# A two-helix minibinder for a Parcubacteria phosphatase

The target is a protein-tyrosine-phosphatase from the Parcubacteria group, possibly one domain of a larger protein. The binding site spans an acidic helix near its N-terminus, several central helices and loops, and its C-terminal end. The binder was a 69-residue minibinder that laid two helices across this surface. All structures and binding effects here were computed, and none was measured experimentally.

Target sequence: MPIPDEVLLTQPWLSHILPFLYVGNHQAALDFDLLRNRRIKRMITLMQTDDASIDAVCRQLGISRKQFLIPDGWFEDREGIVCSLLHWIHEGRQAKEAVLVHCVASISRSPALILAYCVWSGMPIEEAMRLIGIHEPAAPVPRTLESFLKCIDCKLPPGYREWFHYRRFGY

Starting binder sequence: DRRLREALDQLFQTFASAYRDARRALRRELERRGASPREQFRALRRLRGRFARALDRSFSAIVRGFESQ

Predicted starting complex, target first:
Amino acid sequence: MPIPDEVLLTQPWLSHILPFLYVGNHQAALDFDLLRNRRIKRMITLMQTDDASIDAVCRQLGISRKQFLIPDGWFEDREGIVCSLLHWIHEGRQAKEAVLVHCVASISRSPALILAYCVWSGMPIEEAMRLIGIHEPAAPVPRTLESFLKCIDCKLPPGYREWFHYRRFGY
Amino acid sequence: DRRLREALDQLFQTFASAYRDARRALRRELERRGASPREQFRALRRLRGRFARALDRSFSAIVRGFESQ
């Protein structure tokens, strides 16, 4: 069922992408009951700035949190943070701990990291695109996705810009 | 900090109201013009994109303002 657009930007929302992996918005990262009911154990924050309130919720629930402070758009990862996060997501998978990846709106940065994880873990990129498409709002900006994929020596697939335009703009 | 939390809560409440109003107004105008379903989808997605970017920027600006105090 499609997410009403007004819900995406105004209420807590998350989507179940893989048995252990969720994508969500900023308000989902602050929602105690939502996080508890999904048994979230690990959280990755992809925002340009931090919100210390998320730390308070995570401490109360025993959630381990990592963050990467980046804009939506191009970024350079000189310290290898992306690959570190991919391994950390994979550790969650191996430990059967649920992982939430979120940004502000859940449209670009968090789906991009999840797509990169899927490809890095061996999934064909076309399948990874279909998978993140479970989260209807997901439409990673090409430069954002390129930045994540560069860290795993992967390029945008043919047809990605058409897929992105259709999901973001409807053509 | 409670003041930051309150400012962010106010941002989200104000933003939600503005977005809902803008979306409603746009939908009414598109229907009044007889816009096709594809034209309506495209216009509403552009609006969502603009508001999502504005939210991200406003969020960052508020947090940075408190950090510089």
């Amino acid at each position: 069922m499609p997410i009403p657009d007004e819900v995406l930007l105004t209420q807590p929302w998350l989507s179940h992408i893989l048995p252990f992996l969720y994508v969500g918005n900023h308000q989902a990262a602050l929602d105690f009951d939502l996080l508890r009911n999904r048994r979230i154990k690990r959280m990755i924050t992809l925002m340009q700035t931090d919100d210390a309130s998320i730390d308070a919720v995570c401490r109360q629930l025993g959630i381990s949190r990592k963050q990467f402070l980046i804009p939506d758009g191009w970024f350079e990862d000189r310290e290898g943070i992306v690959c570190s996060l991919l391994h950390w997501i994979h550790e969650g998978r191996q430990a059967k701990e649920a992982v939430l990846v979120h940004c502000v709106a859940s449209i670009s940065r968090s789906p991009a990291l999840i797509l990169a994880y899927c490809v890095w873990s061996g999934m064909p990129i076309e399948e990874a695109m279909r998978l993140i498409g479970i989260h209807e709002p997901a439409a990673p900006v090409p430069r954002t996705l390129e930045s994540f994929l560069k860290c795993i020596d992967c390029k945008l697939p043919p047809g990605y810009r058409e897929w992105f335009h259709y999901r973001r703009f409807g053509y | 900090d409670r003041r930051l939390r309150e400012a962010l809560d106010q941002l989200f409440q104000t933003f939600a109201s503005a977005y809902r109003d803008a979306r409603r107004a746009l939908r009414r105008e598109l229907e009044r013009r007889g816009a096709s379903p594809r034209e309506q989808f495209r216009a509403l997605r552009r609006l969502r994109g603009r508001f999502a970017r504005a939210l991200d920027r406003s969020f960052s600006a508020i947090v940075r303002g408190f950090e510089s105090q």

At the start, binder helix 1 ran from R5, beside target D51 and S53, to Y19 and R23, beside target D5. Helix 2 stretched from the target's C-terminal end, past target E136 and R109, to target T49. Mutations always refer to the binder, and each design was built from and compared with the working design, the best one up to that point.

## The middle of the two helices

F12Y + G49Y + S60N produced a large predicted gain. Binder Y12 kept the ring packing against target H26 and Q27 and added a hydrogen bond to H26. Position 49 had made no steady contact as glycine, but as tyrosine it lay against target I107, A139 and R168 and hydrogen-bonded to the backbone of P137. Binder N60 reached target Q48 and T49 with hydrogen bonds, where serine had only grazed them. Any of the three could have contributed, and all were carried into the working design.

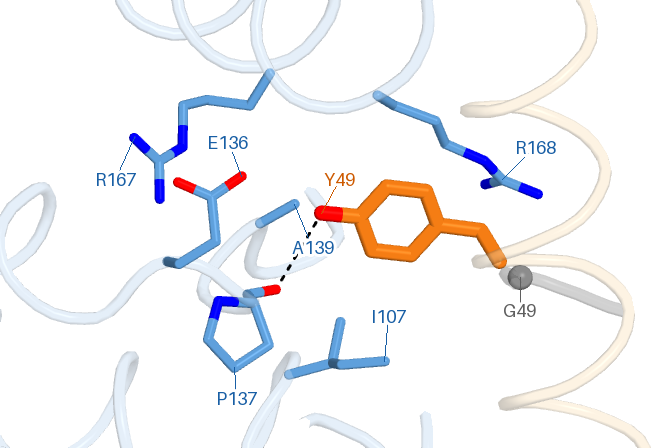
G49Y beside target I107, P137, A139 and R168, with the old side chain in gray, the new one in orange and target residues in blue. The close-ups each come from a single predicted structure, whose polar contacts are dashed; a bond that most other predictions lack is treated as absent in the text.

With Y12L + R48V + N60S, the result was a large predicted loss. The binder could not be placed with confidence, so its new contacts were unknown. The mutations removed the ring that met target H26, the arginine that paired with target D5 and E136, and the amide that bonded to target Q48 and T49, perhaps too many polar anchors at once.

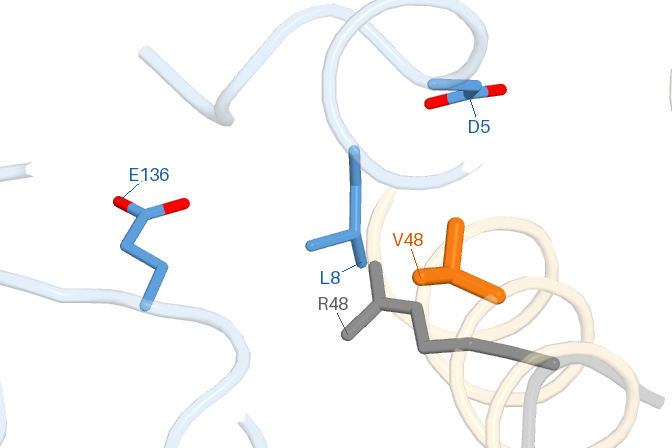
R48V with target D5, L8 and E136.

## The rim beside the target's C-terminus

A16G + F41K + R46E left predicted binding about the same. Binder G16 lost most of alanine's contact with target T10, and K41 only brushed target Y166 where phenylalanine had rested on G170. Binder E46 lay against target F169 as arginine had, despite the opposite charge. These contacts appeared to matter little, and the working design was unchanged.

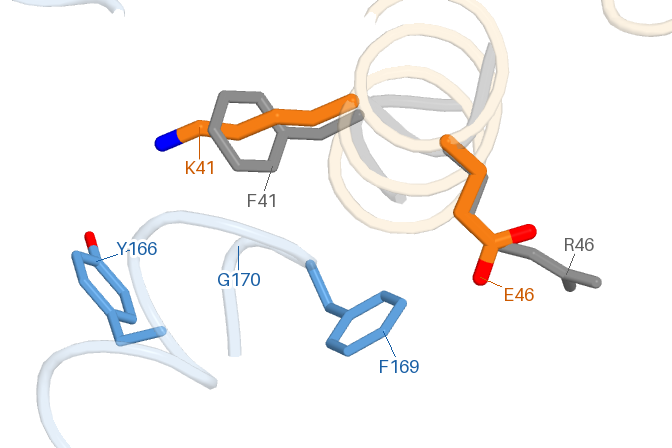
R46E and F41K near target Y166, F169 and G170.

A16G + R46E + R53E also made no appreciable predicted difference. Binder R53 had sat close to the like charge of target R168, and glutamate turned that pairing into a salt bridge. However, binder E46 left target F169, and both F15 and G16 lost packing on target T10. These effects may have cancelled, or each may have been small. The mutations were not kept.

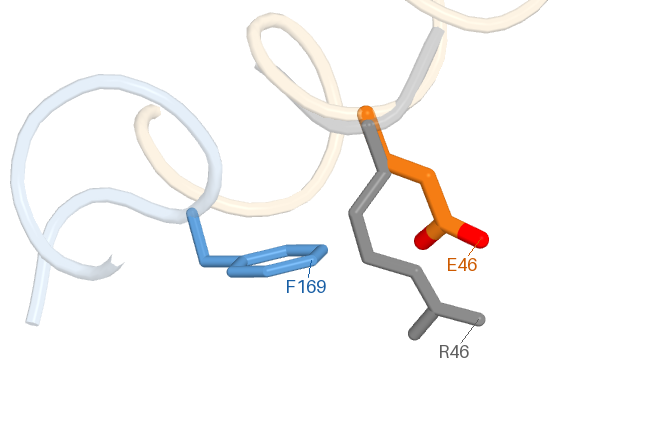
R46E beside target F169.

A predicted loss followed Y12F + R42E + V63I. Binder F12 still packed against target H26 and Q27 but had no hydroxyl to bond with the histidine. Binder position 42 moved from target Y171 to F169 and G170, while the larger I63 touched target D51 as well as T49. The missing hydrogen bond was a plausible cause, although it was not tested alone.

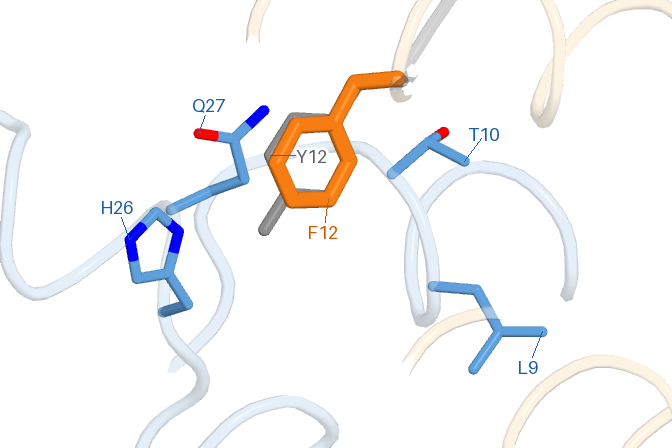
Y12F among target L9, T10, H26 and Q27.

## The target's acidic N-terminal helix

R23K + F41L + N60G caused a large predicted loss. Lysine kept the positive charge at binder position 23 but not the salt bridge to target D5, possibly because it is shorter and has fewer hydrogen-bond donors. Neither L41 nor G60 of the binder held a steady contact, so the hydrogen bonds to target Q48 and T49 disappeared. Since position 41 had already tolerated lysine, the other two mutations were likelier causes.

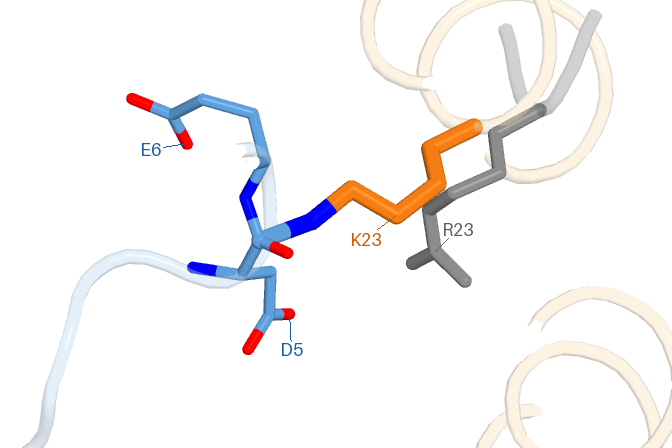
R23K beside target D5 and E6.

For R20I + R23T + L55F, the predicted loss was again large. Binder I20 gained packing against target E6, and F55 sat on target V104 as leucine had. The short, neutral T23 could not replace the salt bridge to target D5, and binder N60 also lost its packing on target T49. Extra nonpolar bulk apparently did not make up for these changes.

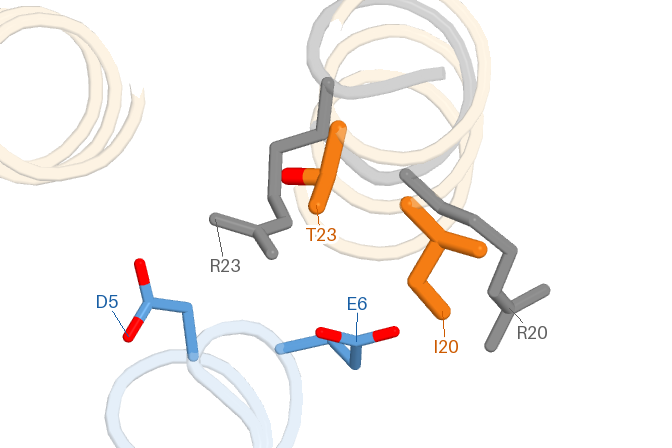
R23T and R20I facing target D5 and E6.

L8I + R23L + R48V came out as a predicted loss. Binder position 8 remained at the fringe of target H26 and D51. Binder L23 packed against target D5 and E6, and V48 against target L8, but the two arginines' salt bridges to target D5 and E136 were gone. Nonpolar side chains can touch carboxylates without balancing their charge, which probably made them a poorer match here.

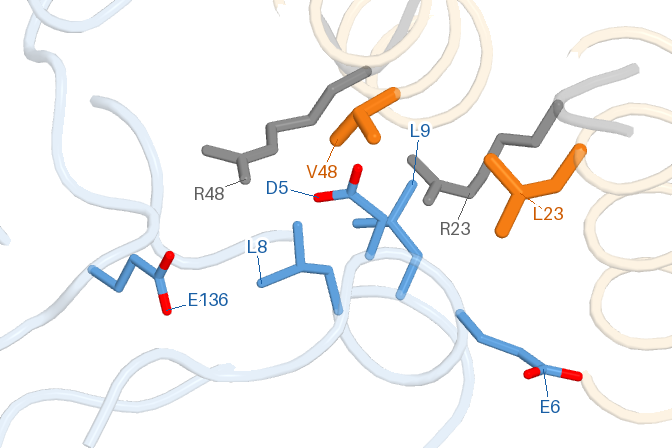
R48V and R23L with target D5, E6, L8, L9 and E136.

## Along helix 2 and its neighbors on helix 1

The design with L8F + Y49Q + R64H showed a large predicted loss. Binder F8 gained packing on target H26 and D51, while H64 gave up arginine's contacts with target Q48 and T49. Binder Q49 hydrogen-bonded to target R168 but no longer covered I107 and A139 or bonded to the P137 backbone. This partly nonpolar patch seemed to suit a broad ring better than a slim amide.

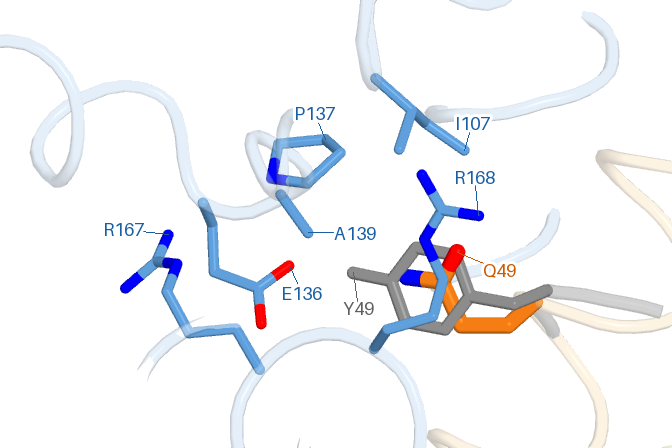
Y49Q near target I107, P137, A139 and R168.

Predicted binding held roughly level with R42M + F59A + R64F. Binder M42 left target Y171, and F64 kept contact with target T49 but lost the hydrogen bond to Q48. Alanine at binder position 59 gave up nearly all of the ring's packing on target H26, M47 and V104. New contacts from binder L4 and R5 around target L30 and S53 may have compensated, but the contacts did not clearly explain this tolerance. The working design stayed as it was.

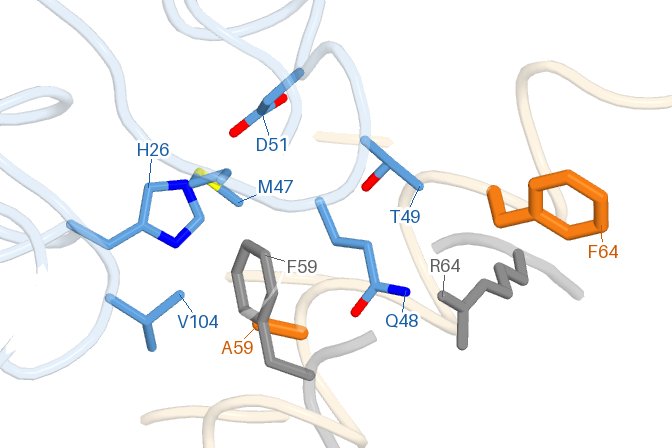
F59A and R64F near target H26, M47, Q48, T49 and V104.

F15I + A16G + R53E yielded a predicted gain. Binder I15 and G16 only skimmed target T10, giving up the earlier packing on L9 and T10, while E53 replaced a likely repulsion from target R168 with a salt bridge. The charge reversal was chemically attractive, yet A16G and R53E had brought no gain alongside R46E. Adding F15I or retaining binder R46 may therefore have mattered, for reasons the contacts left unclear. This became the working design.

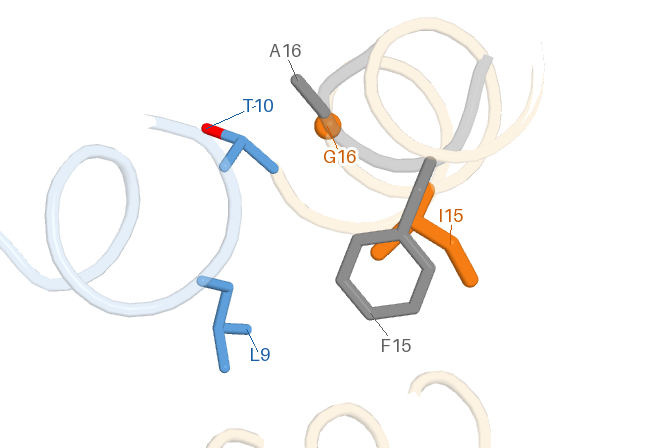
F15I and A16G opposite target L9 and T10.

R20L + F59L + N60M led to a predicted loss. Binder L20 touched target T10 as well as E6, and L59 kept all three of phenylalanine's target partners, H26, M47 and V104. Binder M60 packed against target Q48 and T49 without hydrogen-bonding to either. That suggested this polar loop needed bonding partners more than added surface.

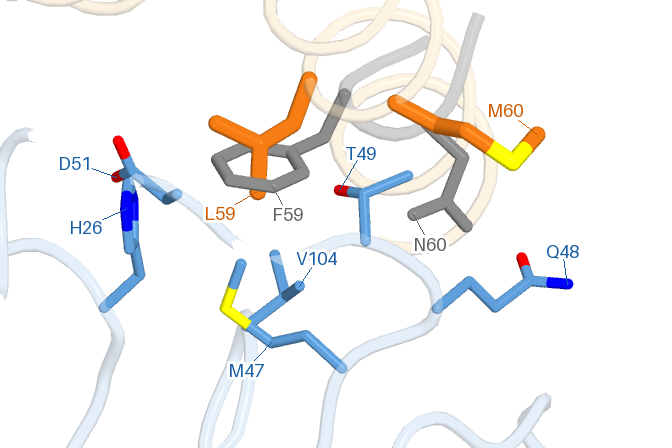
F59L and N60M with target H26, M47, Q48, T49 and V104.

Y19D + R46L + Y49R resulted in a large predicted loss. No reliable binding arrangement emerged. Binder Y19 had hydrogen-bonded to target D5 and packed on D5, E6 and L9, R46 had rested on target F169, and Y49 had covered target I107 and R168. In that arrangement, aspartate at 19 would have faced acidic residues and arginine at 49 another arginine, so repulsion was a reasonable suspect.

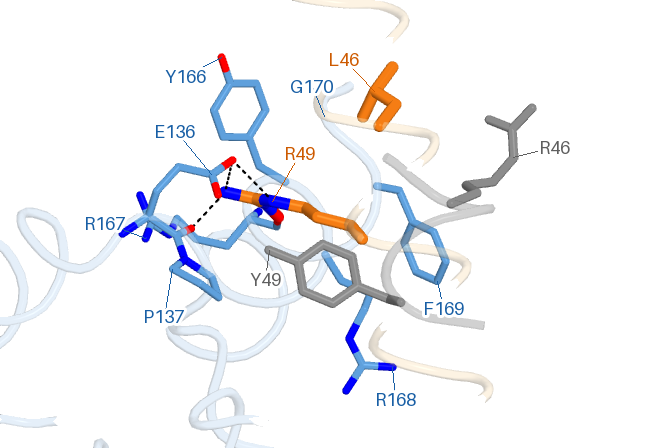
Y49R and R46L near target P137, R167, R168 and F169.

## The ends of the interface

L4Y + R5I + R23Y brought a large predicted loss. Binder Y4 added a hydrogen bond to target D51, but I5 lost both the salt bridge to that residue and the hydrogen bond to target S53. Binder Y23 lay against target D5 and E6 with no charge to offer. Helix 1 thus lost an ion pair at each end, which probably outweighed the new contacts.

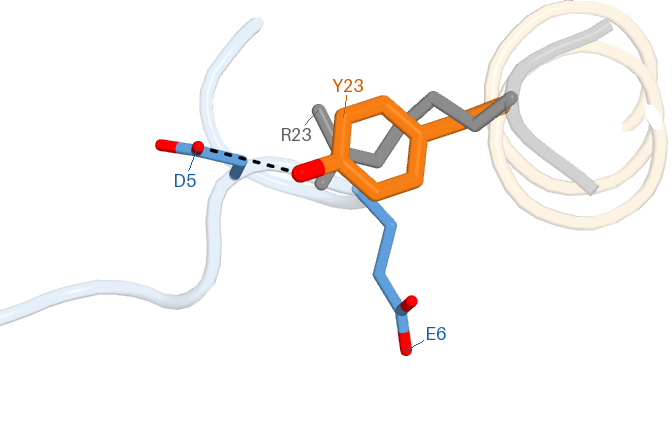
R23Y against target D5 and E6.

A large predicted loss accompanied I15Q + F59N + N60S. Binder Q15 made no steady contact, where isoleucine had made little. Binder N59 hydrogen-bonded to target H26 and still touched V104 but left M47, and S60 bonded to target Q48 while losing T49. As alanine had been tolerated at 59, lost bulk alone was an unlikely explanation. A polar group beside nonpolar residues, or the shorter reach at 60, may have been costly.

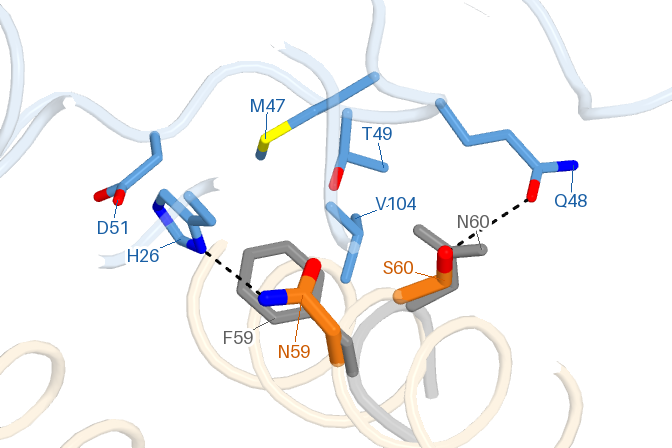
F59N and N60S near target H26, M47, Q48, T49 and V104.

D56L + N60H + E67H gave a large predicted loss. Binder L56 traded the salt bridge with target R109 for packing on V104. Binder H60 made only glancing contact with target Q48, while H67 settled against target T49. The whole binder shifted, and its R48 lost the salt bridge to target D5, suggesting that the replaced polar contacts had helped hold helix 2 in position.

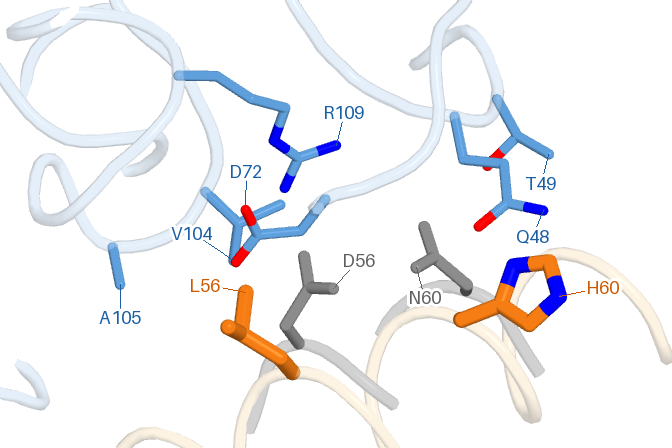
N60H and D56L with target Q48, T49, V104 and R109.

## Charged and polar contacts across both helices

The outcome of R42E + Y49R + D56N was a large predicted loss. The binder's placement was too uncertain to assign contacts. In the working design, R42 had bonded to the backbone of target G170, Y49 had lain on target I107 and R168, and D56 had paired with target R109. Adding a positive charge at 49 and removing a negative one at 56 probably suited these two target arginines poorly.

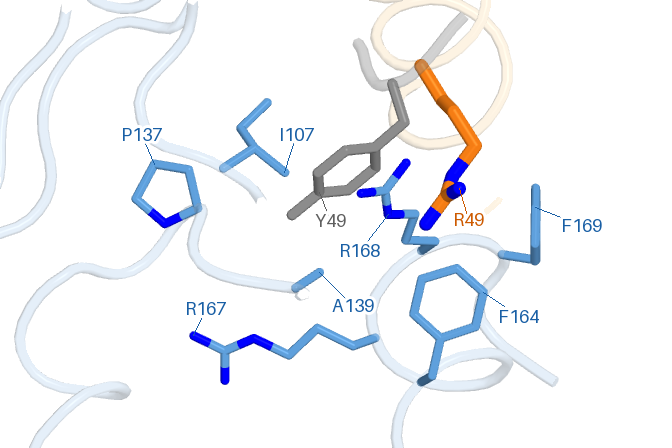
Y49R laid onto the working design's pose, near target I107, P137, A139 and R168.

Y12Q + Y19K + R42Y ended in a large predicted loss. Binder Q12 kept a hydrogen bond to target H26 but stopped packing against it. Binder K19 bonded to the backbone of target D5 and lost contact with E6, forming no salt bridge with either. Binder Y42 touched target G170 without arginine's hydrogen bond. Hydrogen bonding alone seemed insufficient to replace the two tyrosine rings.

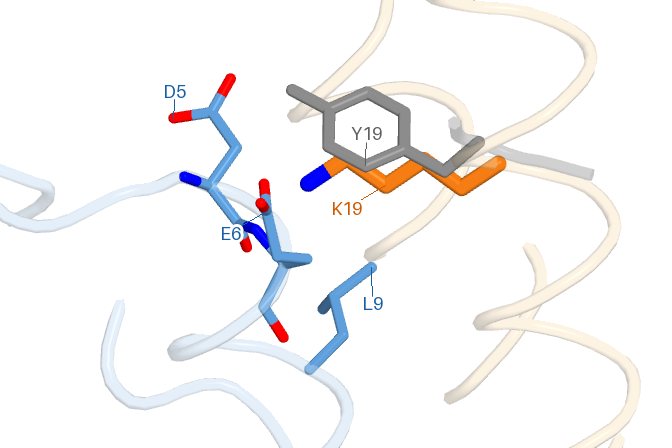
Y19K beside target D5, E6 and L9.

With R5F + R42E + N60R came a large predicted loss. No dependable model of the complex was obtained. Phenylalanine could not have reproduced binder R5's bonds to target D51 and S53, nor glutamate R42's bond to the target G170 backbone. Arginine may also have been too long for binder N60's place beside target Q48 and T49.

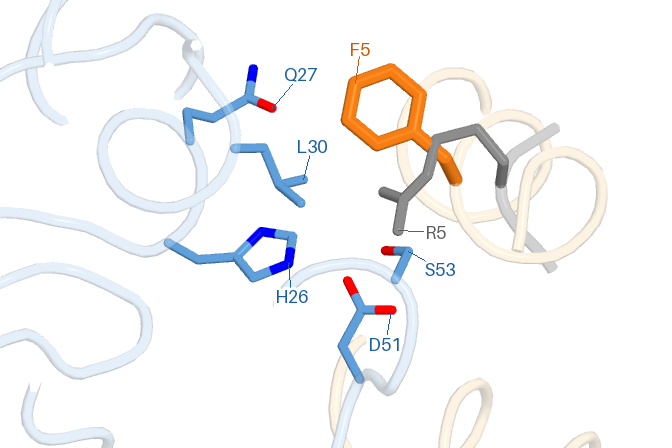
R5F laid onto the working design's pose, near target L30, D51 and S53.

## The resulting complex

The best design overall carried F12Y + F15I + A16G + G49Y + R53E + S60N. It showed a large predicted gain over the start, and its interface was modelled with confidence.

Final binder sequence: DRRLREALDQLYQTIGSAYRDARRALRRELERRGASPREQFRALRRLRYRFAEALDRSFNAIVRGFESQ

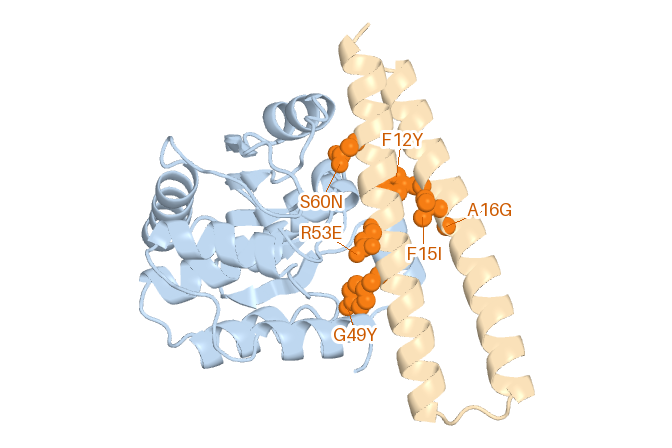
The whole final complex, with the target in pale blue, the binder in pale orange and side chains that differ from the start as orange spheres.

## What the target wants from a binder

Mutations always came in groups, so these preferences are inferences. The predictions favored tyrosines that both pack and hydrogen-bond: binder Y12 at target H26 and Q27, Y19 at target D5, E6 and L9, and Y49 at target I107, P137 and R168. They also favored asparagine at binder position 60, facing target Q48 and T49. Every design that replaced one of these four showed a predicted loss.

Matched charges were favored too, with binder R23 and R48 at target D5 and E136, R5 at target D51, and D56 at target R109. Binder E53 suited target R168, though its own benefit was unproven. Binder R45 paired with target E136 but was never varied. Binder L55, F59 and V63 supplied packing, and positions 16, 41, 46, 59 and 64 tolerated some substitutions.

The predictions argued against trading salt bridges for nonpolar contact, assuming that lysine can stand in for arginine, replacing the tyrosine rings with flexible polar chains, and placing like charges beside the target's acidic helix or R168.